Student: The target is the DUF4878 domain-containing protein from Prevotella amnii.

Target sequence: MYRHHKTAFFIAALLLTMLTNCGTNNNKASKYEQEAAKKAQYYYEQLLKGHYTYCIKGEFRSQHLPVSYQKQLKLNLEKFSKARFKDQAKIDSITISNTSALTKDSIVNVYLVLHRANKTKDQIIARMIKYKNRWLML

Starting minibinder: MLSEEEIEDRVDEAQELIFELIDNGKVKSSEEAEKEVRKHAKKKGISEDDIEFILLFIRRFIIFLIPN

Computed backbone of the complex, before any changes:
């Protein structure tokens, strides 16, 4: 994603955000939501790169699986990826378009846009949950 | 809980079902595809916990196969 800004602008925006922190509901880029969104983007980027161990470590339902089951999950992700991802237009990048927080349930819905090589775009919703101080995929 | 071999077999079956549903235009979203996998697994007597394990193996790829 090209945001049209330099790192200097990023630092200035960060300082302004801190100065306006008294209006927290207007901070759409709250640290809580930003962390969830960055982790969602990271996990899906790792999945596209074939780095399945990182994705498995980021799965909420896999946190208590025995190592042998996690190994089998990795093998199956490799097999599935080879069988079907070659039939779709390549995804060049993933960007964050929006977030929606369900703070009562420690859940943030992250809206990701898949940018394909053929210029089409698809949207997915990555549900993220904060568990033991880590953002994980549901 | 199903064994690792049984999970692999059930995942292969779920993948075949999903590809069939996509090819025939029967599902239009990842949510519909997951619902069909759950329905099929319940008819075979698979427990809810094992169904969630099966879906864990395929969920991330269903979203890429059937985006919104």
């Amino acid at each position: 994603m090209y945001r049209h800004h330099k790192t200097a602008f990023f630092i200035a925006a960060l300082l302004l955000t801190m100065l306006t922190n008294c209006g927290t509901n207007n901070n759409k880029a709250s640290k809580y939501e930003q962390e969830a969104a960055k982790k969602a983007q990271y996990y899906y980027e790792q999945l596209l790169k074939g780095h399945y161990t990182y994705c498995i470590k980021g799965e909420f339902r896999s946190q208590h699986l025995p190592v042998s089951y996690q190994k089998q999950l990795k093998l199956n992700l490799e097999k599935f990826s080879k069988a079907r991802f070659k039939d779709q237009a390549k995804i060049d990048s993933i960007t964050i378009s929006n977030t929606s927080a369900l703070t009562k349930d420690s859940i943030v819905n992250v809206y990701l846009v898949l940018h394909r090589a053929n210029k089409t775009k698809d949207q997915i919703i990555a549900r993220m949950i904060k568990y033991k101080n880590r953002w994980l995929m549901l | 809980m199903l064994s690792e071999e049984e999970i692999e077999d059930r995942v292969d079956e779920a993948q075949e079902l999903i590809f069939e549903l996509i090819d025939n235009g029967k599902v239009k979203s990842s949510e519909e595809a997951e619902k069909e996998v759950r329905k099929h697994a319940k008819k075979k007597g698979i427990s809810e916990d094992d169904i969630e394990f099966i879906l864990l193996f395929i969920r991330r790829f269903i979203i890429f196969l059937i985006p919104n």

Tutor: Every structure, and every verdict on whether a mutation strengthens, weakens or preserves binding, is computed rather than measured.

Student: What does L56I, in the binder's third helix, do?

Tutor: The starting design has no reliable pose, so L56 has no definite partners. The modelled interaction is about as strong as before, and the start remains the incumbent. Moving the side chain's branch point leaves the pose uncertain.

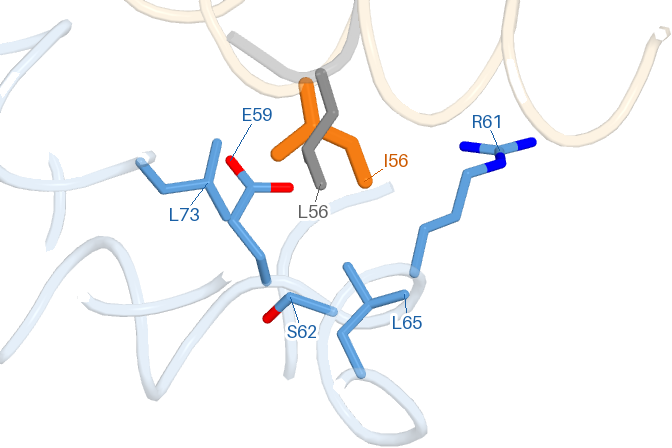
L56I is shown with the old side chain gray, the new one orange, and target residues including E59, R61 and L73 blue. Each close-up shows one of several predicted models, with close polar atoms joined by dashes; a bond that most other predictions lack is treated as absent in the text.

Student: And F57Y, next door?

Tutor: F57's partners are also uncertain. The modelled interaction gets weaker. Tyrosine adds a hydroxyl, but without a dependable pose the cost is unexplained.

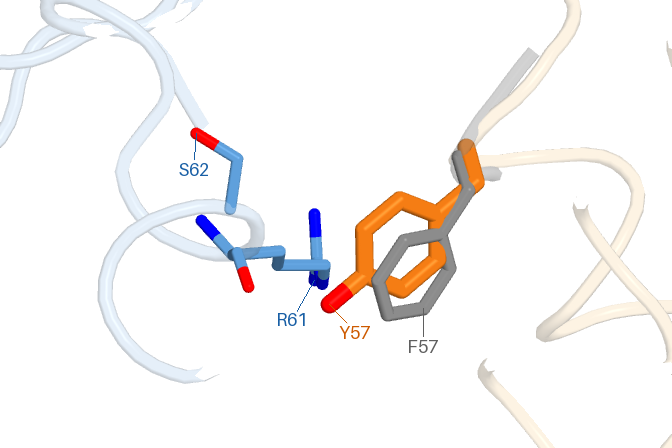
F57Y appears with target R61 and S62, the old binder overlaid on the new pose.

Student: What about P67V, in the tail?

Tutor: P67 cannot be placed against the target. Valine weakens the modelled interaction. It frees the backbone from proline's ring, but no clear pose emerges.

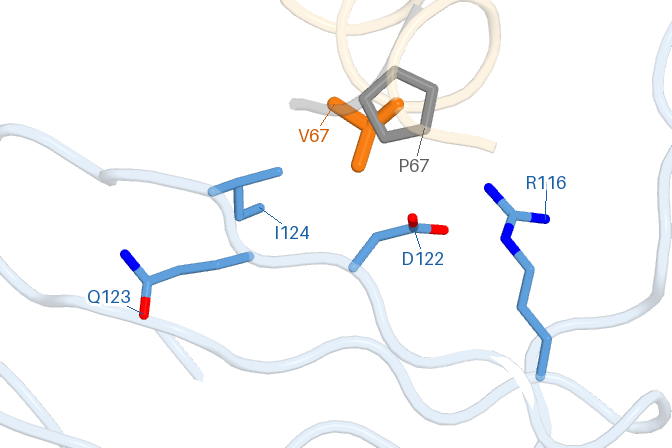
P67V appears with target R116, D122, Q123 and I124.

Student: How does E4Y+F57E, in the first and third helices, fare?

Tutor: Neither original residue has established contacts. The modelled interaction is weaker, the pose stays unsettled, and the two effects cannot be separated.

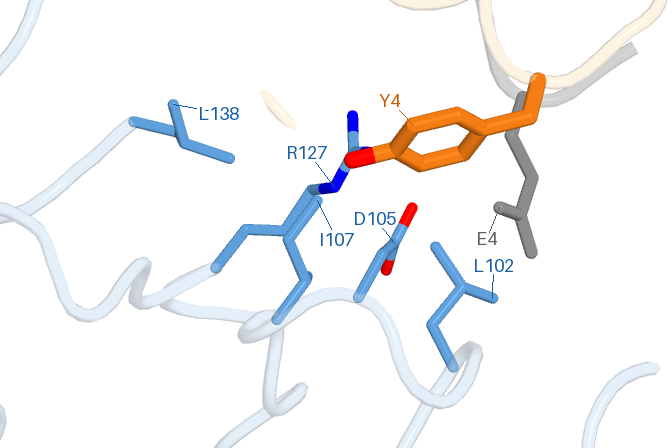
An overlay shows E4Y with target L102, I107 and R127.

Student: And F61T+P67H, in the third helix and tail?

Tutor: What F61 and P67 touch is unclear. This step weakens the modelled interaction. Threonine offers less hydrophobic surface than phenylalanine, but no trustworthy contacts tie the loss to that.

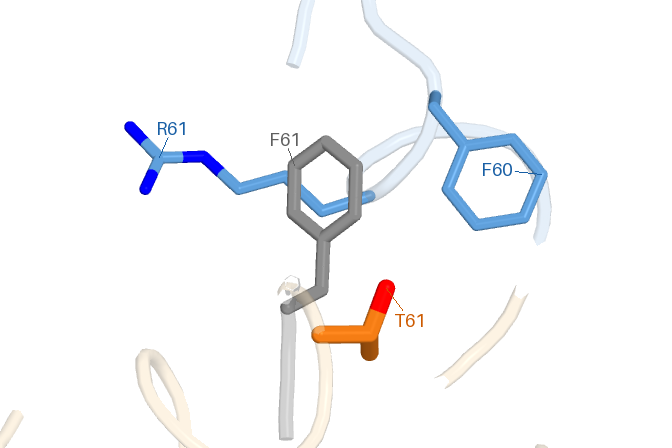
An overlay shows F61T with target F60 and R61.

Student: What happens with L56Y?

Tutor: L56 still lacks definite partners, and the modelled interaction comes out weaker. The pose remains doubtful, though isoleucine's neutral result suggests an aliphatic chain suits this position better than a ring.

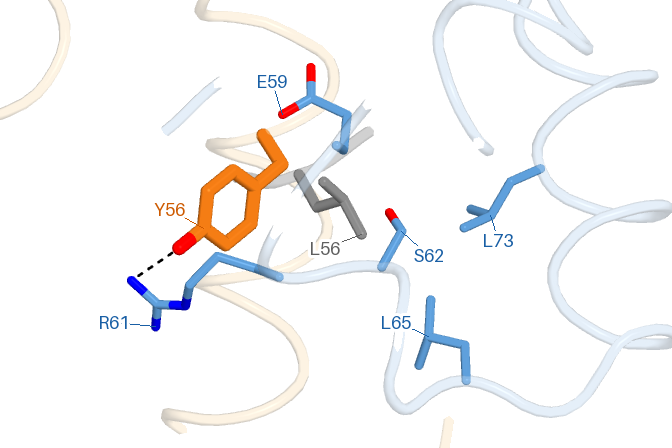
L56Y appears with target E59, R61, S62 and L73.

Student: What about E52D+F57D, both in the third helix?

Tutor: Neither E52 nor F57 is reliably placed. The pair gives a weaker modelled interaction and no firm pose. Aspartate is a poor helix former, which may contribute.

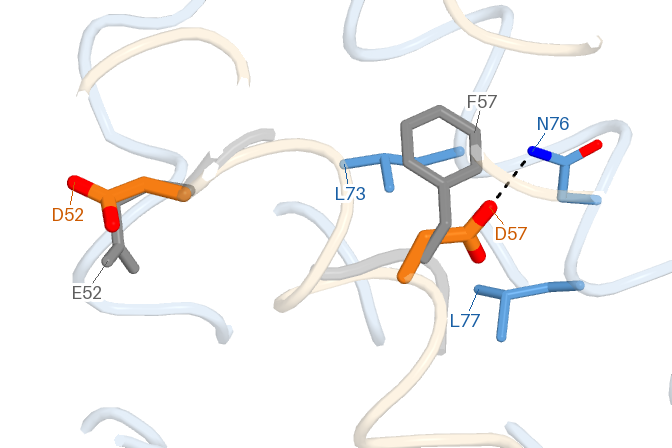
An overlay shows E52D+F57D with target L73, N76 and L77.

Student: And E4L+L65T, near opposite ends of the binder?

Tutor: The old contacts are unknown. The modelled interaction weakens, with no settled pose to explain why.

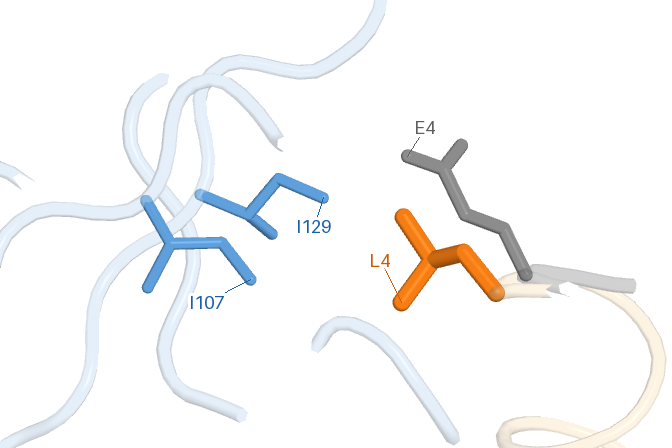
An overlay shows E4L with target I107 and I129.

Student: What does M1L+F64Y do?

Tutor: M1 opens the chain and F64 lies late in the third helix, both without assignable partners. The modelled interaction gets weaker. Placement stays uncertain, and neither mutation can be blamed alone.

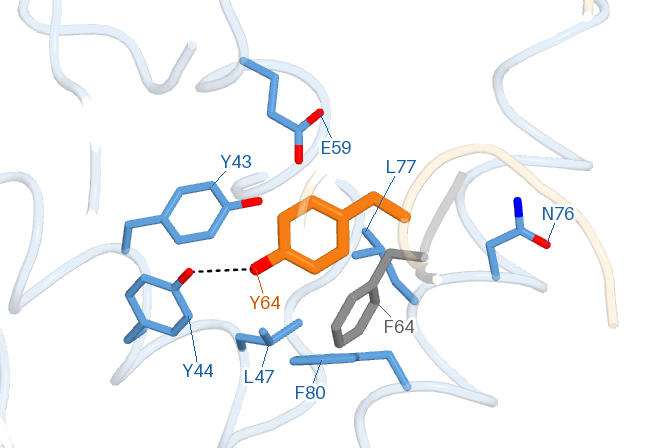
An overlay shows F64Y with target Y44, L47 and F80.

Student: How about E4V+P67D?

Tutor: Again, the original contacts are undefined. The modelled interaction is essentially unchanged, so the start stays the incumbent. Removing one negative charge and adding another in the tail does not settle the pose.

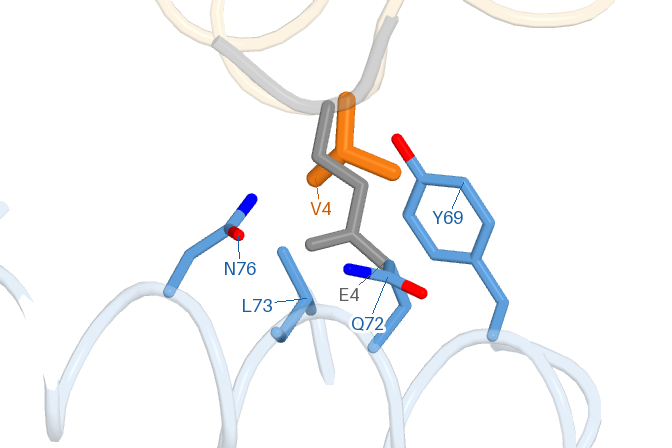
An overlay shows E4V with target Y69, Q72 and N76.

Student: And F64L?

Tutor: F64 has no dependable contacts. The modelled interaction gets much stronger, and this becomes the incumbent. There is now a credible pose, with L64 nestled against target Y44, L47, F85 and L114. Leucine probably fits this hydrophobic pocket better than a bulky ring, consistent with the step containing F64Y.

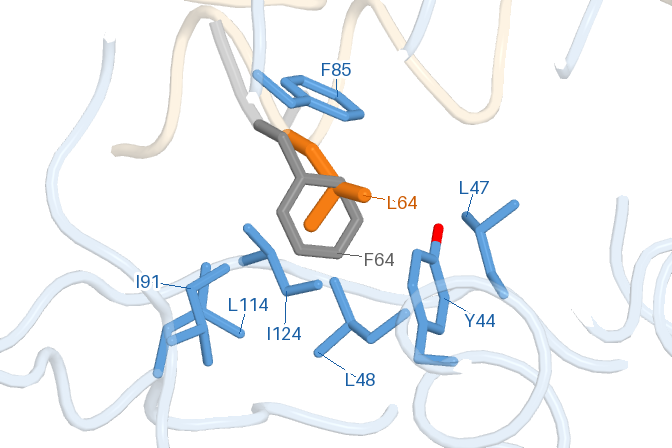
F64L appears with target Y44, L47, F85 and L114.

Student: What does F57S+L65M do on that background?

Tutor: In the third helix, F57 rests against target Q72, L73 and N76, and the binder's L65 against target R84 and F85. The modelled interaction becomes far stronger, and both mutations carry forward.

S57 hydrogen-bonds to target N76, while M65 lies against target F80, F85 and Q88. Binder V11, F19 and F53 gain contact with target N76, A83 and Q72 respectively, while binder E4 loses target S68 and Y69. A small polar serine may let the helices settle closer, and flexible methionine may suit the aromatic patch, but neither is tested alone.

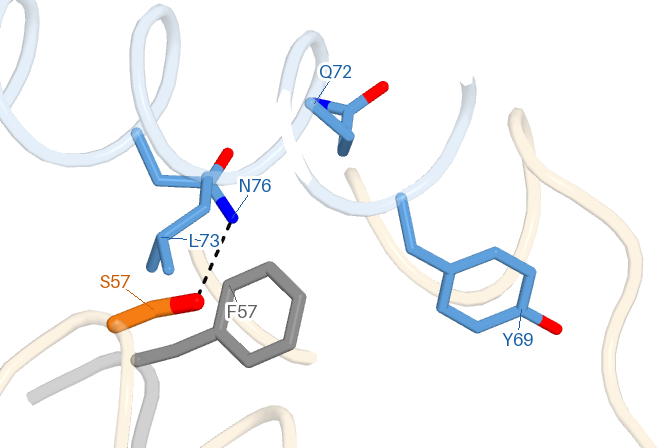
F57S appears with target Y69, Q72, L73 and N76.

Student: What about E8M+E32K?

Tutor: E8, in the first helix, forms a salt bridge with target K79, while E32, in the second, has no consistent partner. The modelled interaction holds roughly level, and the incumbent stays. M8 leans on target Q72, perhaps offsetting the lost charge pair, and K32 finds no regular contact.

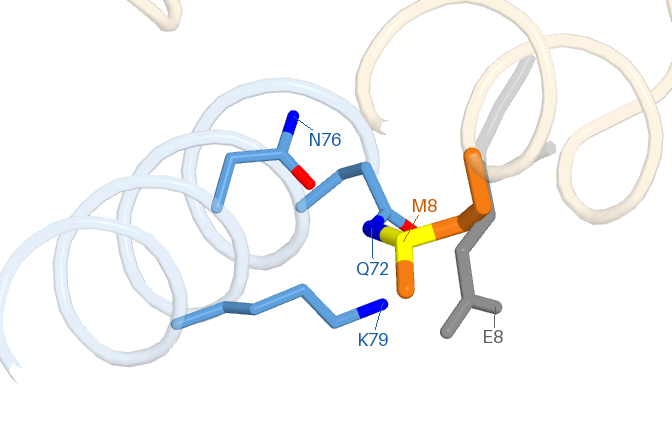
E8M appears with target Q72, N76 and K79.

Student: And I7L+I18V, in the first helix?

Tutor: I7 makes no lasting contact, and I18 only grazes target F80. The modelled interaction gets stronger, making this the incumbent. L7 brushes target Y69 and Q72, and V18 still just reaches F80. Such faint contacts do not explain the gain.

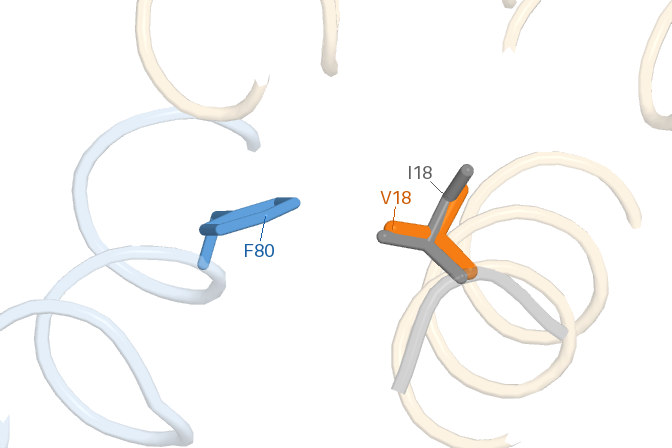
I18V appears with target F80.

Student: How does V11F+R60Y fare?

Tutor: V11, in the first helix, touches target N76. R60, in the third, lies against target Y44, L47, E59 and M137, forms a salt bridge with E59, and hydrogen-bonds to Y44 and the backbone of L138. The modelled interaction is much weaker, so the incumbent stands.

F11 still touches N76. Y60 keeps the packing, adds target L77 and hydrogen-bonds to E59, but loses the salt bridge and arginine's hydrogen bonds. Elsewhere, binder L2 and L7 gain contacts, while binder E8 and Q15 lose hydrogen bonds and I62 leaves target F80. Losing arginine's polar network is a plausible cause, though F11's bulk may also matter.

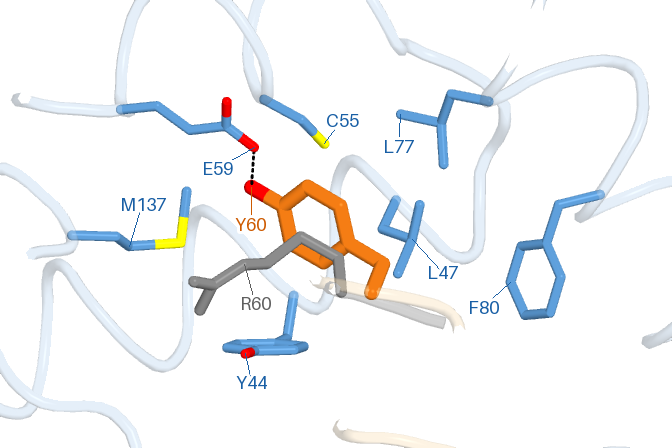
R60Y appears with target Y44, L47, E59 and M137.

Student: What does L56F+I58L do?

Tutor: In the third helix, L56 sits against target E59, R61, S62 and L73, and I58 against target F80. The modelled interaction weakens sharply, and the pair is dropped. The binder shifts: F56 meets target R127, L58 skims target R61, and binder E8 and Q15 lose their polar links to target Q72, K79 and N76. A ring may fit poorly at position 56, as L56Y also suggests, but I58L could contribute.

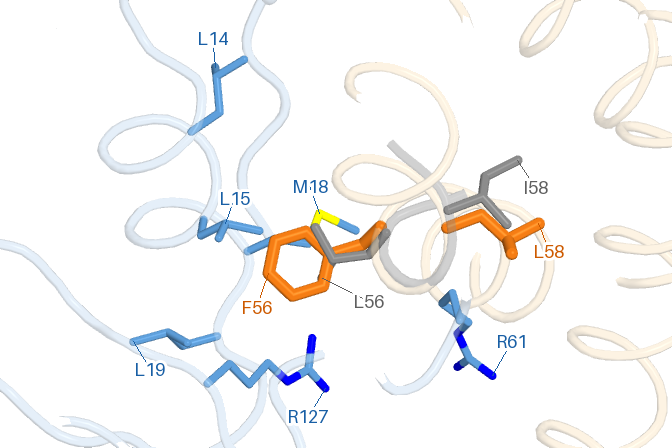
An overlay shows L56F+I58L with target M18, R61 and R127.

Student: Which design is best overall?

Tutor: The one carrying I7L+I18V+F57S+F64L+L65M, with a confidently predicted interface and a far stronger modelled interaction than the start.

Final sequence: MLSEEELEDRVDEAQELVFELIDNGKVKSSEEAEKEVRKHAKKKGISEDDIEFILLSIRRFIILMIPN

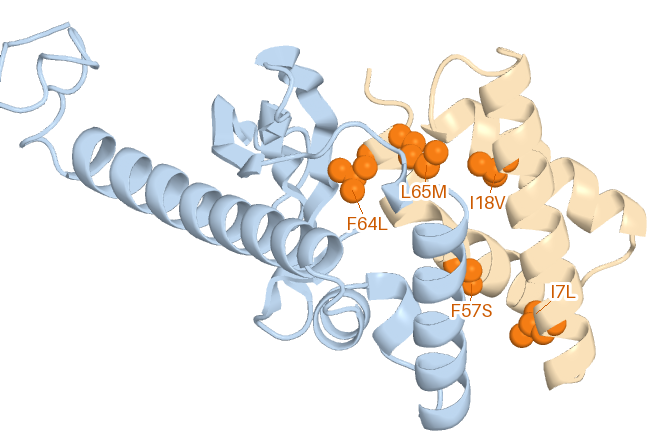
The final complex shows the target pale blue, the binder pale orange and the mutated side chains as orange spheres.

Student: What does this target want from a binder?

Tutor: The predictions favor a largely hydrophobic face on the third helix. The clearest evidence is for leucine at 64, against target Y44, L47, F85 and L114. Binder F61 and M65 cover target F80 and F85, while binder F53 and L56 meet target L73. Serine at 57, hydrogen-bonded to target N76, is favored together with methionine at 65.

Complementary charges accompany that packing. Binder R60 pairs with target E59, binder E52 with target R61, binder E8 and D12 with target K79, and binder D23 with target R84, although E8 appears replaceable. Binder L7 and V18 are favored as a pair, for unclear reasons.

The predictions disfavor aromatic rings at binder positions 56 and 64, and tyrosine at 57. On the less certain evidence of paired mutations, they also favor avoiding acids at 57, keeping phenylalanine at 61, and retaining a small side chain at 11 along with arginine at 60.